Mutations in a minibinder against ribosomal protein L7ae

A tyrosine stands out at this site on the 50S ribosomal protein L7ae from Bacillota. It belongs to a largely helical surface where leucine, phenylalanine and methionine form a hydrophobic patch bordered by charged side chains. All structures and binding outcomes described here are computational predictions, and none comes from an experiment.

Target sequence: MKNRNSEAGKFYSYLGLAMRAGRVVSGEDAVESAARRGKVQLLIVAEDASENTRRKFSALARSYRIPEVISGKKELLGQAMGRAPRAVVGVTDRGFARMLSESVQGSVQENDEE

Starting binder, 71 residues: SEAERDEGLSLLERGDKVIAILFKHRGNPALERRMVEKAAEHNSMLDGKTKAEAREIMGDLLAEVRALAAQ

In silico complex, binder last:
């Protein structure tokens, strides 16, 4: 799955906001632990994560019924959060998870549905 | 006015404008912290909301961060 330039910038900016708001965990061990405790509402896996990492966290997402997106590069995910490169990010708030998921799925809409 | 322009914005467009305001004021840590607090409060309200309700919540957030920026 490929990020578009306009979506990528907005996605990373929302992630940075979620991090500053205290609604993010990152890194494989931290995300796995939080997922097992039921704290992860959206799992983000980097586009350039290793195959083993993608398989592990796809299986984790299925086991715990966590929505998963494949979005962002490890380096840019880290930069958005003020951290070293991160292959895996867990969003711990359903509202931020919603905004991040929607930013991956769509561009700015000109007309809204009610 | 800004409020009138905002009335037609989608959920994501409202979020984008909030982010832009936060970025513009990043050199003011106290203001940024206040804006982040408002963002956390409003984003936590989005769970379980209809599209129209979510748009309204994010519209309220946008108005609040603009008011903070104008102080």
């Amino acid at each position: 799955m490929k990020n578009r330039n306009s979506e990528a910038g907005k996605f990373y900016s929302y992630l940075g906001l979620a991090m500053r708001a205290g609604r993010v965990v990152s890194g494989e061990d931290a995300v796995e632990s939080a997922a097992r405790r039921g704290k992860v509402q959206l799992l983000i896996v980097a586009e350039d994560a290793s195959e083993n990492t993608r398989r592990k966290f796809s299986a984790l997402a299925r086991s715990y019924r966590i929505p998963e997106v494949i979005s962002g590069k490890k380096e840019l995910l880290g930069q958005a959060m003020g951290r070293a490169p991160r292959a895996v990010v867990g969003v711990t708030d359903r509202g931020f998870a919603r905004m991040l998921s929607e930013s991956v799925q769509g561009s700015v809409q000109e007309n809204d549905e009610e | 006015s800004e409020a009138e322009r905002d009335e037609g914005l989608s959920l994501l467009e409202r979020g984008d404008k909030v982010i832009a305001i936060l970025f513009k004021h990043r050199g003011n840590p106290a203001l940024e912290r206040r804006m982040v607090e408002k963002a956390a409060e409003h984003n936590s309200m989005l769970d379980g909301k209809t599209k129209a309700e979510a748009r309204e919540i994010m519209g309220d957030l946008l108005a609040e961060v603009r008011a903070l920026a104008a102080q």

The binder meets the target mainly through helices 2 and 3. Each candidate is made from, and compared with, the working design, meaning the best design so far.

With S10N in place, the binder plausibly binds the target worse. Binder Ser10, in a loop, only grazes target Gln109, and the asparagine finds no steady partner. So small a change in contacts does not explain the result, and the serine stays.

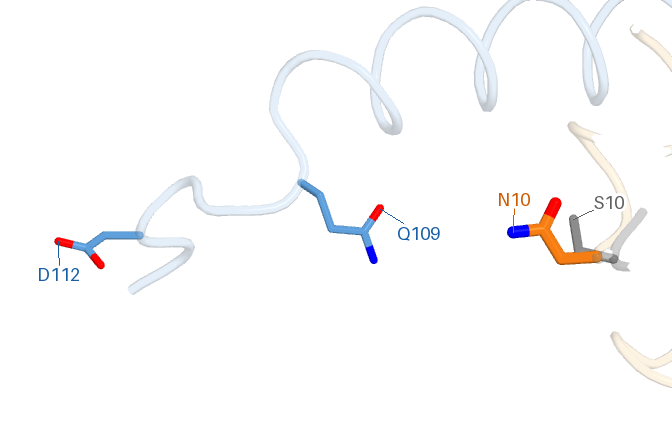
S10N near target Gln109 and Asp112, with the old side chain in gray, the new one in orange and target residues in blue. Only one of the repeated predictions is pictured each time, with dashes for its possible hydrogen bonds; some don't hold up in repeat predictions, and the text doesn't count them.

L11W is predicted to impair binding. Leu11, on binder helix 2, rests against target Met99, and tryptophan also reaches target Glu102. Binder Asp47 gains a salt bridge to target Arg94, but binder Leu46 loses target Gly95 and Met99, and binder Leu22 loses target Leu17. In this background the large ring may displace more useful packing than it adds. Leucine is kept.

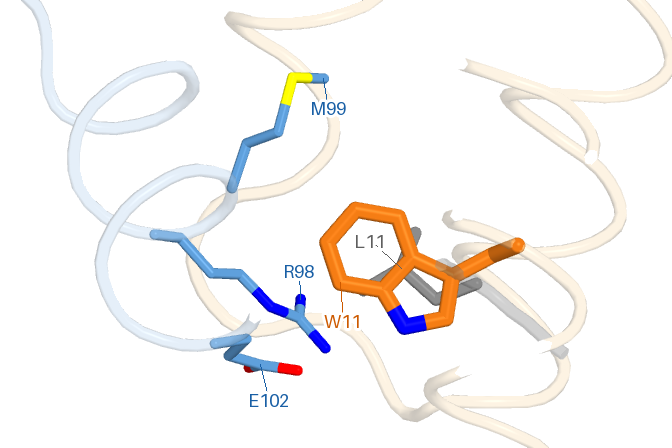
L11W with target Arg98, Met99 and Glu102.

The computed effect of D16K/A54L on binding is strongly negative. Asp16, on binder helix 2, forms a salt bridge with target Lys10 and a backbone hydrogen bond with target Tyr14, while Ala54, on helix 4, just brushes target Arg98. The candidate cannot be placed reliably and is dropped. Repulsion between two lysines is a reasonable suspect, although the mutations are not separated.

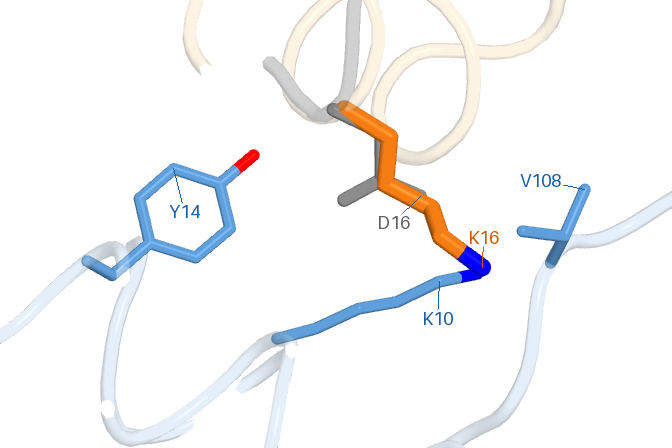
D16K, laid onto the earlier design's pose, with target Lys10, Tyr14 and Val108.

Predicted binding strength for E32R/K51R is higher than for the working design. On binder helix 4, Lys51 lies against target Asp112, whereas Arg51 forms a salt bridge with target Glu102. On helix 3, Glu32 gives up its salt bridge with target Arg20, leaving two positive charges close together, and binder Leu22 loses target Leu17. The new bridge may outweigh these apparent costs, but neither mutation can be credited alone. Both are carried forward.

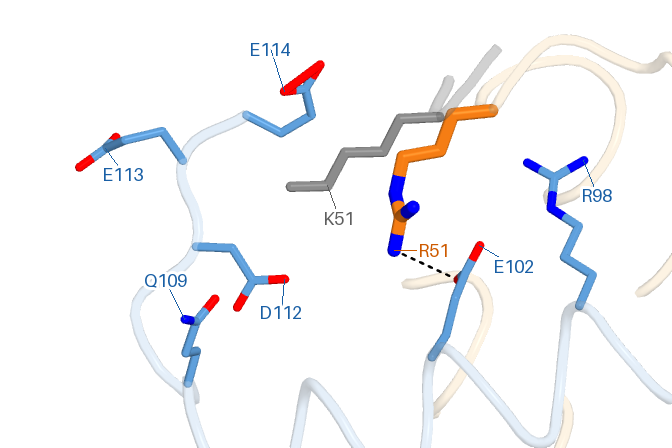
K51R with target residues including Arg98, Glu102 and Asp112.

Between the working design and L46H, the better predicted binder is by far the working design. Leu46, on binder helix 3, covers target Gly95 and Met99 and makes a backbone hydrogen bond with target Arg98. With histidine, no dependable bound arrangement emerges. A polar ring probably suits this close, nonpolar contact poorly.

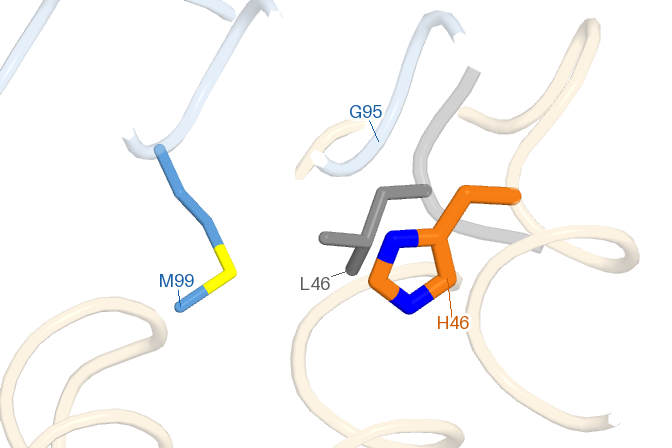
L46H with target Gly95 and Met99.

Adding N43M to the working design improves its modelled grip on the target. Asn43, on binder helix 3, touches target Phe96. Methionine keeps that contact and extends to target Met99, while binder Leu22 regains target Leu17. A flexible hydrophobic chain appears to match this patch better than a short polar amide. N43M joins the working design.

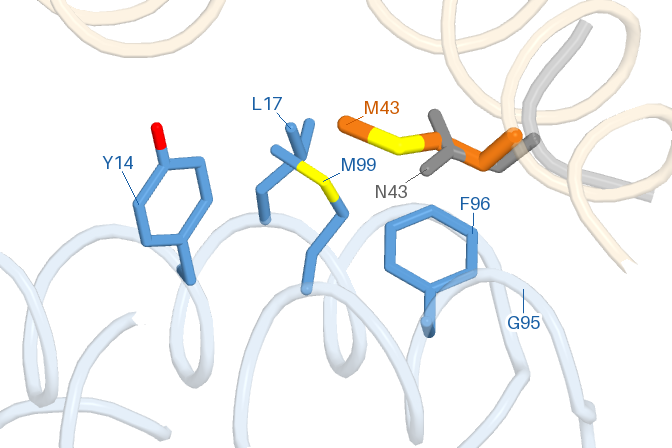
N43M with target Tyr14, Leu17, Gly95, Phe96 and Met99.

With L46V in place, the binder is expected to bind far worse. Valine retains the contact with target Gly95 and the backbone bond to target Arg98 but no longer reaches target Met99. A new contact between binder Met43 and target Tyr14 does not compensate. The shorter side chain probably fills the space less well, and leucine stays.

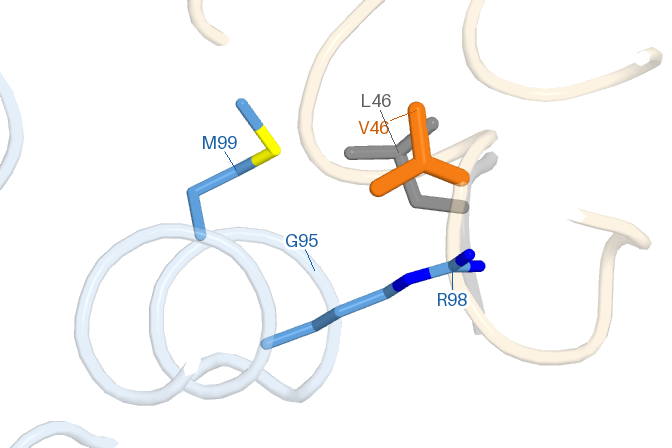
L46V with target Gly95, Arg98 and Met99.

L11I/L12M probably makes little difference to predicted binding. On binder helix 2, Ile11 meets target Met99 as leucine does. Met12 preserves the contacts of Leu12 with target Tyr14, Glu102 and Ser103 and adds Met99. These conservative hydrophobic exchanges seem tolerated together, but they are not adopted.

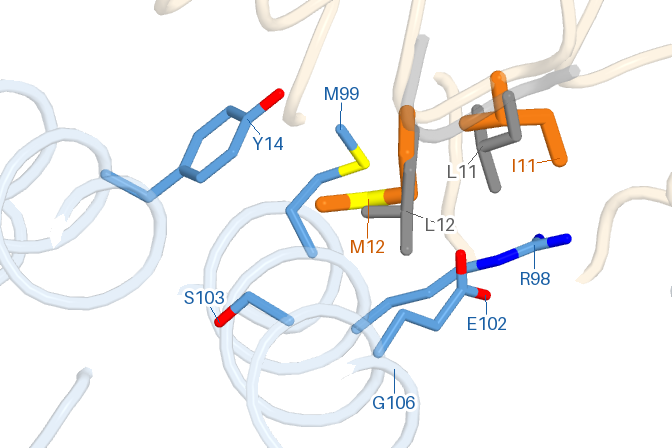
L11I/L12M with target residues including Tyr14, Met99, Glu102 and Ser103.

The modelled effect of L11F on binding is negative. Phenylalanine adds target Glu102 to the existing Met99 contact, and binder Met58 also settles against target Met99. However, binder Leu46 loses that methionine, and binder Ser44 loses its hydrogen bond to target Asp93. The ring may gain its contacts at the expense of others, and the mutation is discarded.

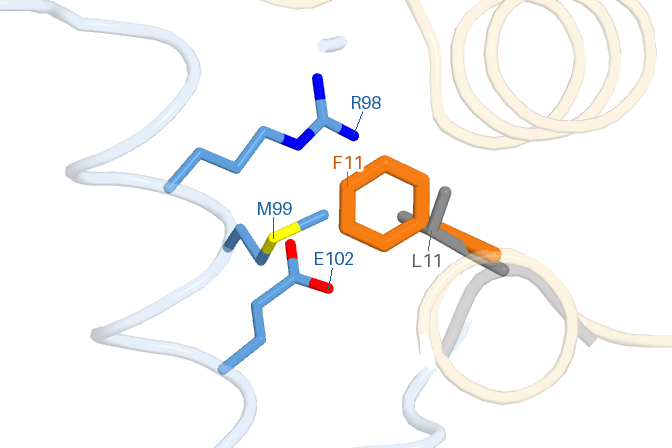
L11F with target Arg98, Met99 and Glu102.

Computed binding strength for K49Y is far lower than for the working design. This binder loop position keeps its backbone hydrogen bond to target Arg98, but binder Leu22, Met43 and Leu46 lose target Leu17, Met99 and Gly95, respectively. Such scattered losses suggest that tyrosine shifts how the binder sits. Lysine is retained.

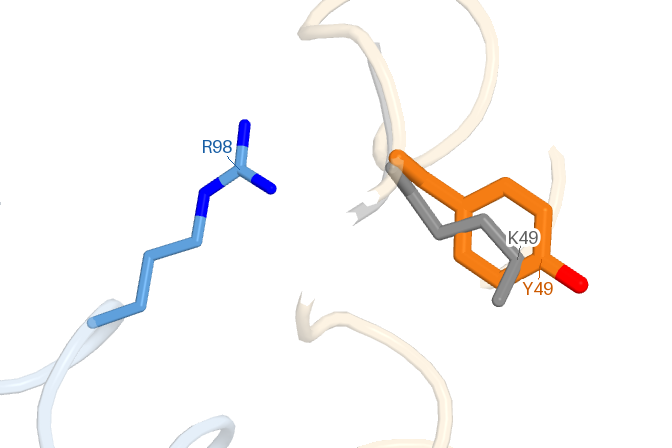
K49Y with target Arg98.

Of the working design and L11W/N28D, neither is clearly the better predicted binder. Binder Trp11 extends beyond target Met99 to Arg98 and Glu102, and binder Leu46 again loses target Gly95 and Met99, while binder Met43 gains target Leu17. Binder loop residue 28 has no lasting contact in either form. Tryptophan's cost thus seems to depend on context, whether through N28D or the mutations adopted earlier. The working design is unchanged.

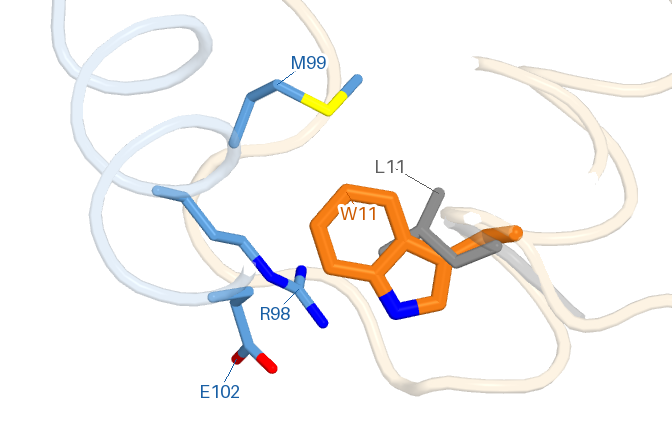
L11W with target Arg98, Met99 and Glu102.

Introducing E13D/A40T loosens the working design's predicted grip. On binder helix 2, Glu13 has no steady contact and Asp13 only skims target Lys10. On helix 3, Ala40 lightly touches target Ala21, Arg23 and Phe96, whereas threonine presses on Ala21. Binder Ile19 and Leu22 both lose target Leu17. Extra bulk at position 40 may prop the surfaces apart, though E13D could contribute. Neither is kept.

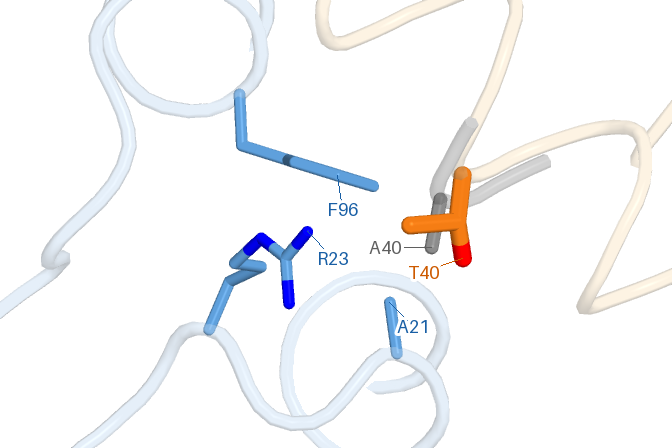
A40T with target Ala21, Arg23 and Phe96.

With G15M/M58A in place, the binder is predicted to bind better. Gly15, on binder helix 2, scarcely reaches target Tyr14, while Met15 lies against target Met99. On helix 4, alanine gives up the faint contact of Met58 with that same residue. Binder Asp16 trades its backbone bond to target Tyr14 for packing against it, and binder Leu11 and Leu22 lose target Met99 and Leu17, respectively. A methionine may reach the hydrophobic patch more easily from position 15, but the gain belongs to the pair, and both are carried forward.

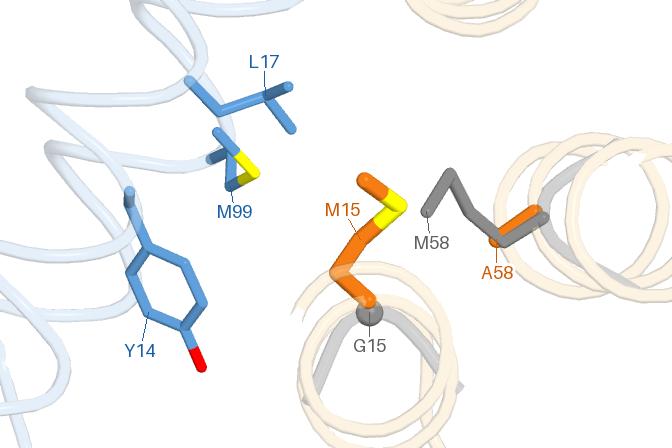
G15M/M58A with target Tyr14, Leu17 and Met99.

L46V, made in this new background, is predicted to impair binding severely. Leucine and valine both contact target Gly95 and Arg98, but binder Asp47 loses its salt bridge to target Arg94. Since neither side chain now packs against target Met99, that contact cannot be the whole reason valine fares badly. Its branching near the backbone may suit the helix or the local fit poorly. Leucine again stays.

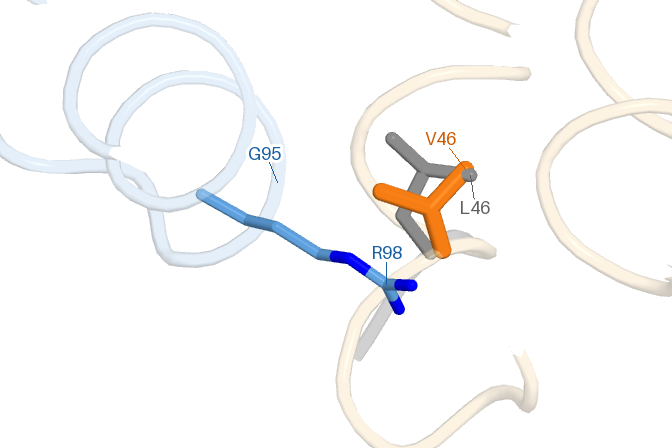
L46V with target Gly95 and Arg98.

The expected effect of M43N on binding is strongly negative. The reversion removes the methionine that rests on target Phe96, and the binder no longer has a trustworthy placement. This agrees with the earlier gain from N43M and supports a hydrophobic residue here. Binder Met43 is retained.

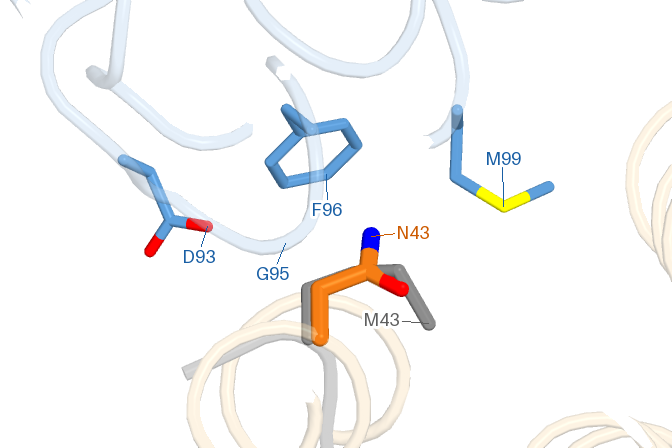
M43N with target Asp93, Gly95, Phe96 and Met99.

Modelled binding strength for L22I/A40L is far below that of the working design. Leu22, on binder helix 2, makes only glancing contact with target Leu17 and Arg20, as binder Ala40 does with target Ala21, Arg23 and Phe96. The candidate yields no convincing complex and is set aside. Crowding at position 40 would fit both this result and the threonine candidate, but neither isolates it.

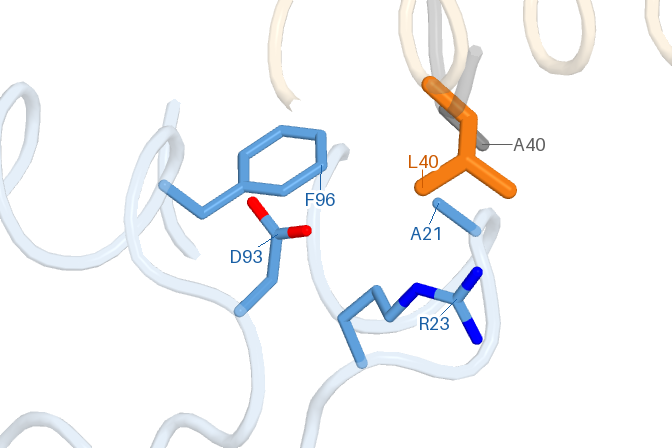
A40L with target Ala21, Arg23, Asp93 and Phe96.

Between the working design and L12I/D16A, the predictions favor the working design by a wide margin. Binder Ile12 keeps target Tyr14, Met99 and Glu102 and adds a backbone bond to Tyr14, but loses Ser103. Binder Ala16 forfeits the salt bridge to target Lys10 and the hydrogen bond to target Tyr14, which it now hardly reaches, although binder Met15 gains contact with that tyrosine. Losing the aspartate's polar interactions is the likelier cause, though L12I may share the blame.

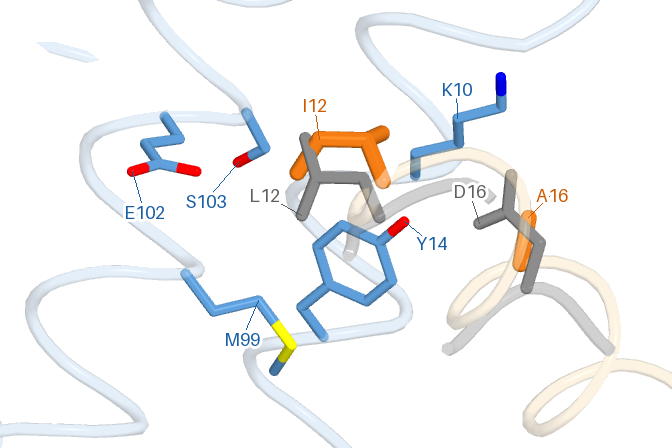
L12I/D16A with target Lys10, Tyr14, Met99, Glu102 and Ser103.

Placing T50Y in the working design greatly loosens its computed grip. Binder Thr50, in the loop before helix 4, has only marginal contact with target Arg98, yet the tyrosine candidate cannot be positioned with confidence. The contacts do not explain this, though threonine often stabilizes the start of a helix and may do so here. The mutation is rejected.

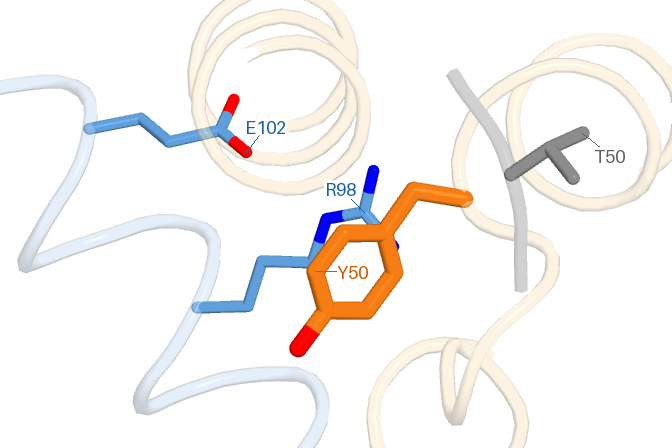
T50Y, laid onto the earlier design's pose, with target Arg98 and Glu102.

The best design overall is G15M/E32R/N43M/K51R/M58A. It is predicted to bind far better than the starting design, and its interface is modelled with confidence.

Final sequence: SEAERDEGLSLLERMDKVIAILFKHRGNPALRRRMVEKAAEHMSMLDGKTRAEAREIAGDLLAEVRALAAQ

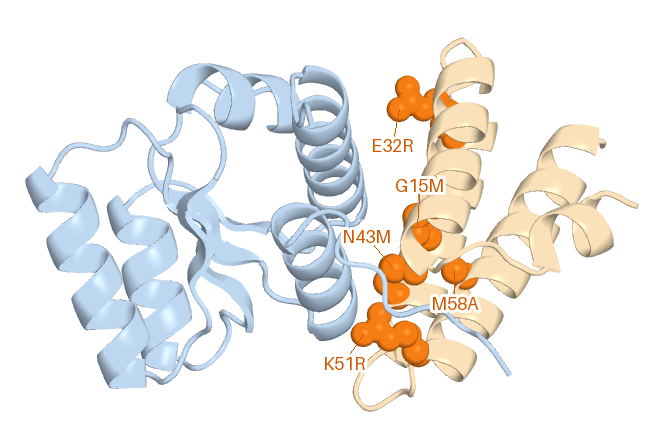
The final complex, with the target in pale blue, the binder in pale orange and side chains that differ from the start as orange spheres.

For this target, the predictions favor a closely fitted hydrophobic center with charged partners around it. The clearest evidence is on binder helix 3, for methionine at position 43 against target Phe96 and leucine at position 46 against target Gly95. On helix 2, Leu12 and Met15 cover target Met99, with Met15 favored in company with Ala58. Binder Ile19, Val36 and Ala39, never varied, extend the nonpolar face along the target helix bearing Tyr14, Leu17 and Ala21. At the rim, binder Asp16 pairs with target Lys10 and Tyr14, and binder Asp47 with target Arg94. Binder Arg51 finds an acidic target residue, first Glu102 and finally Glu110. Arg32 arrives with it, so placing a positive charge beside target Arg20 has no independent support.

The predictions disfavor asparagine at binder position 43, histidine or valine at 46, and tyrosine at loop positions 49 and 50. Paired mutations also argue, less directly, against replacing the aspartate at 16 or enlarging the alanine at 40. Aromatic rings at position 11 are at best neutral, which suggests that a larger side chain is worth little here when its new contacts displace existing ones.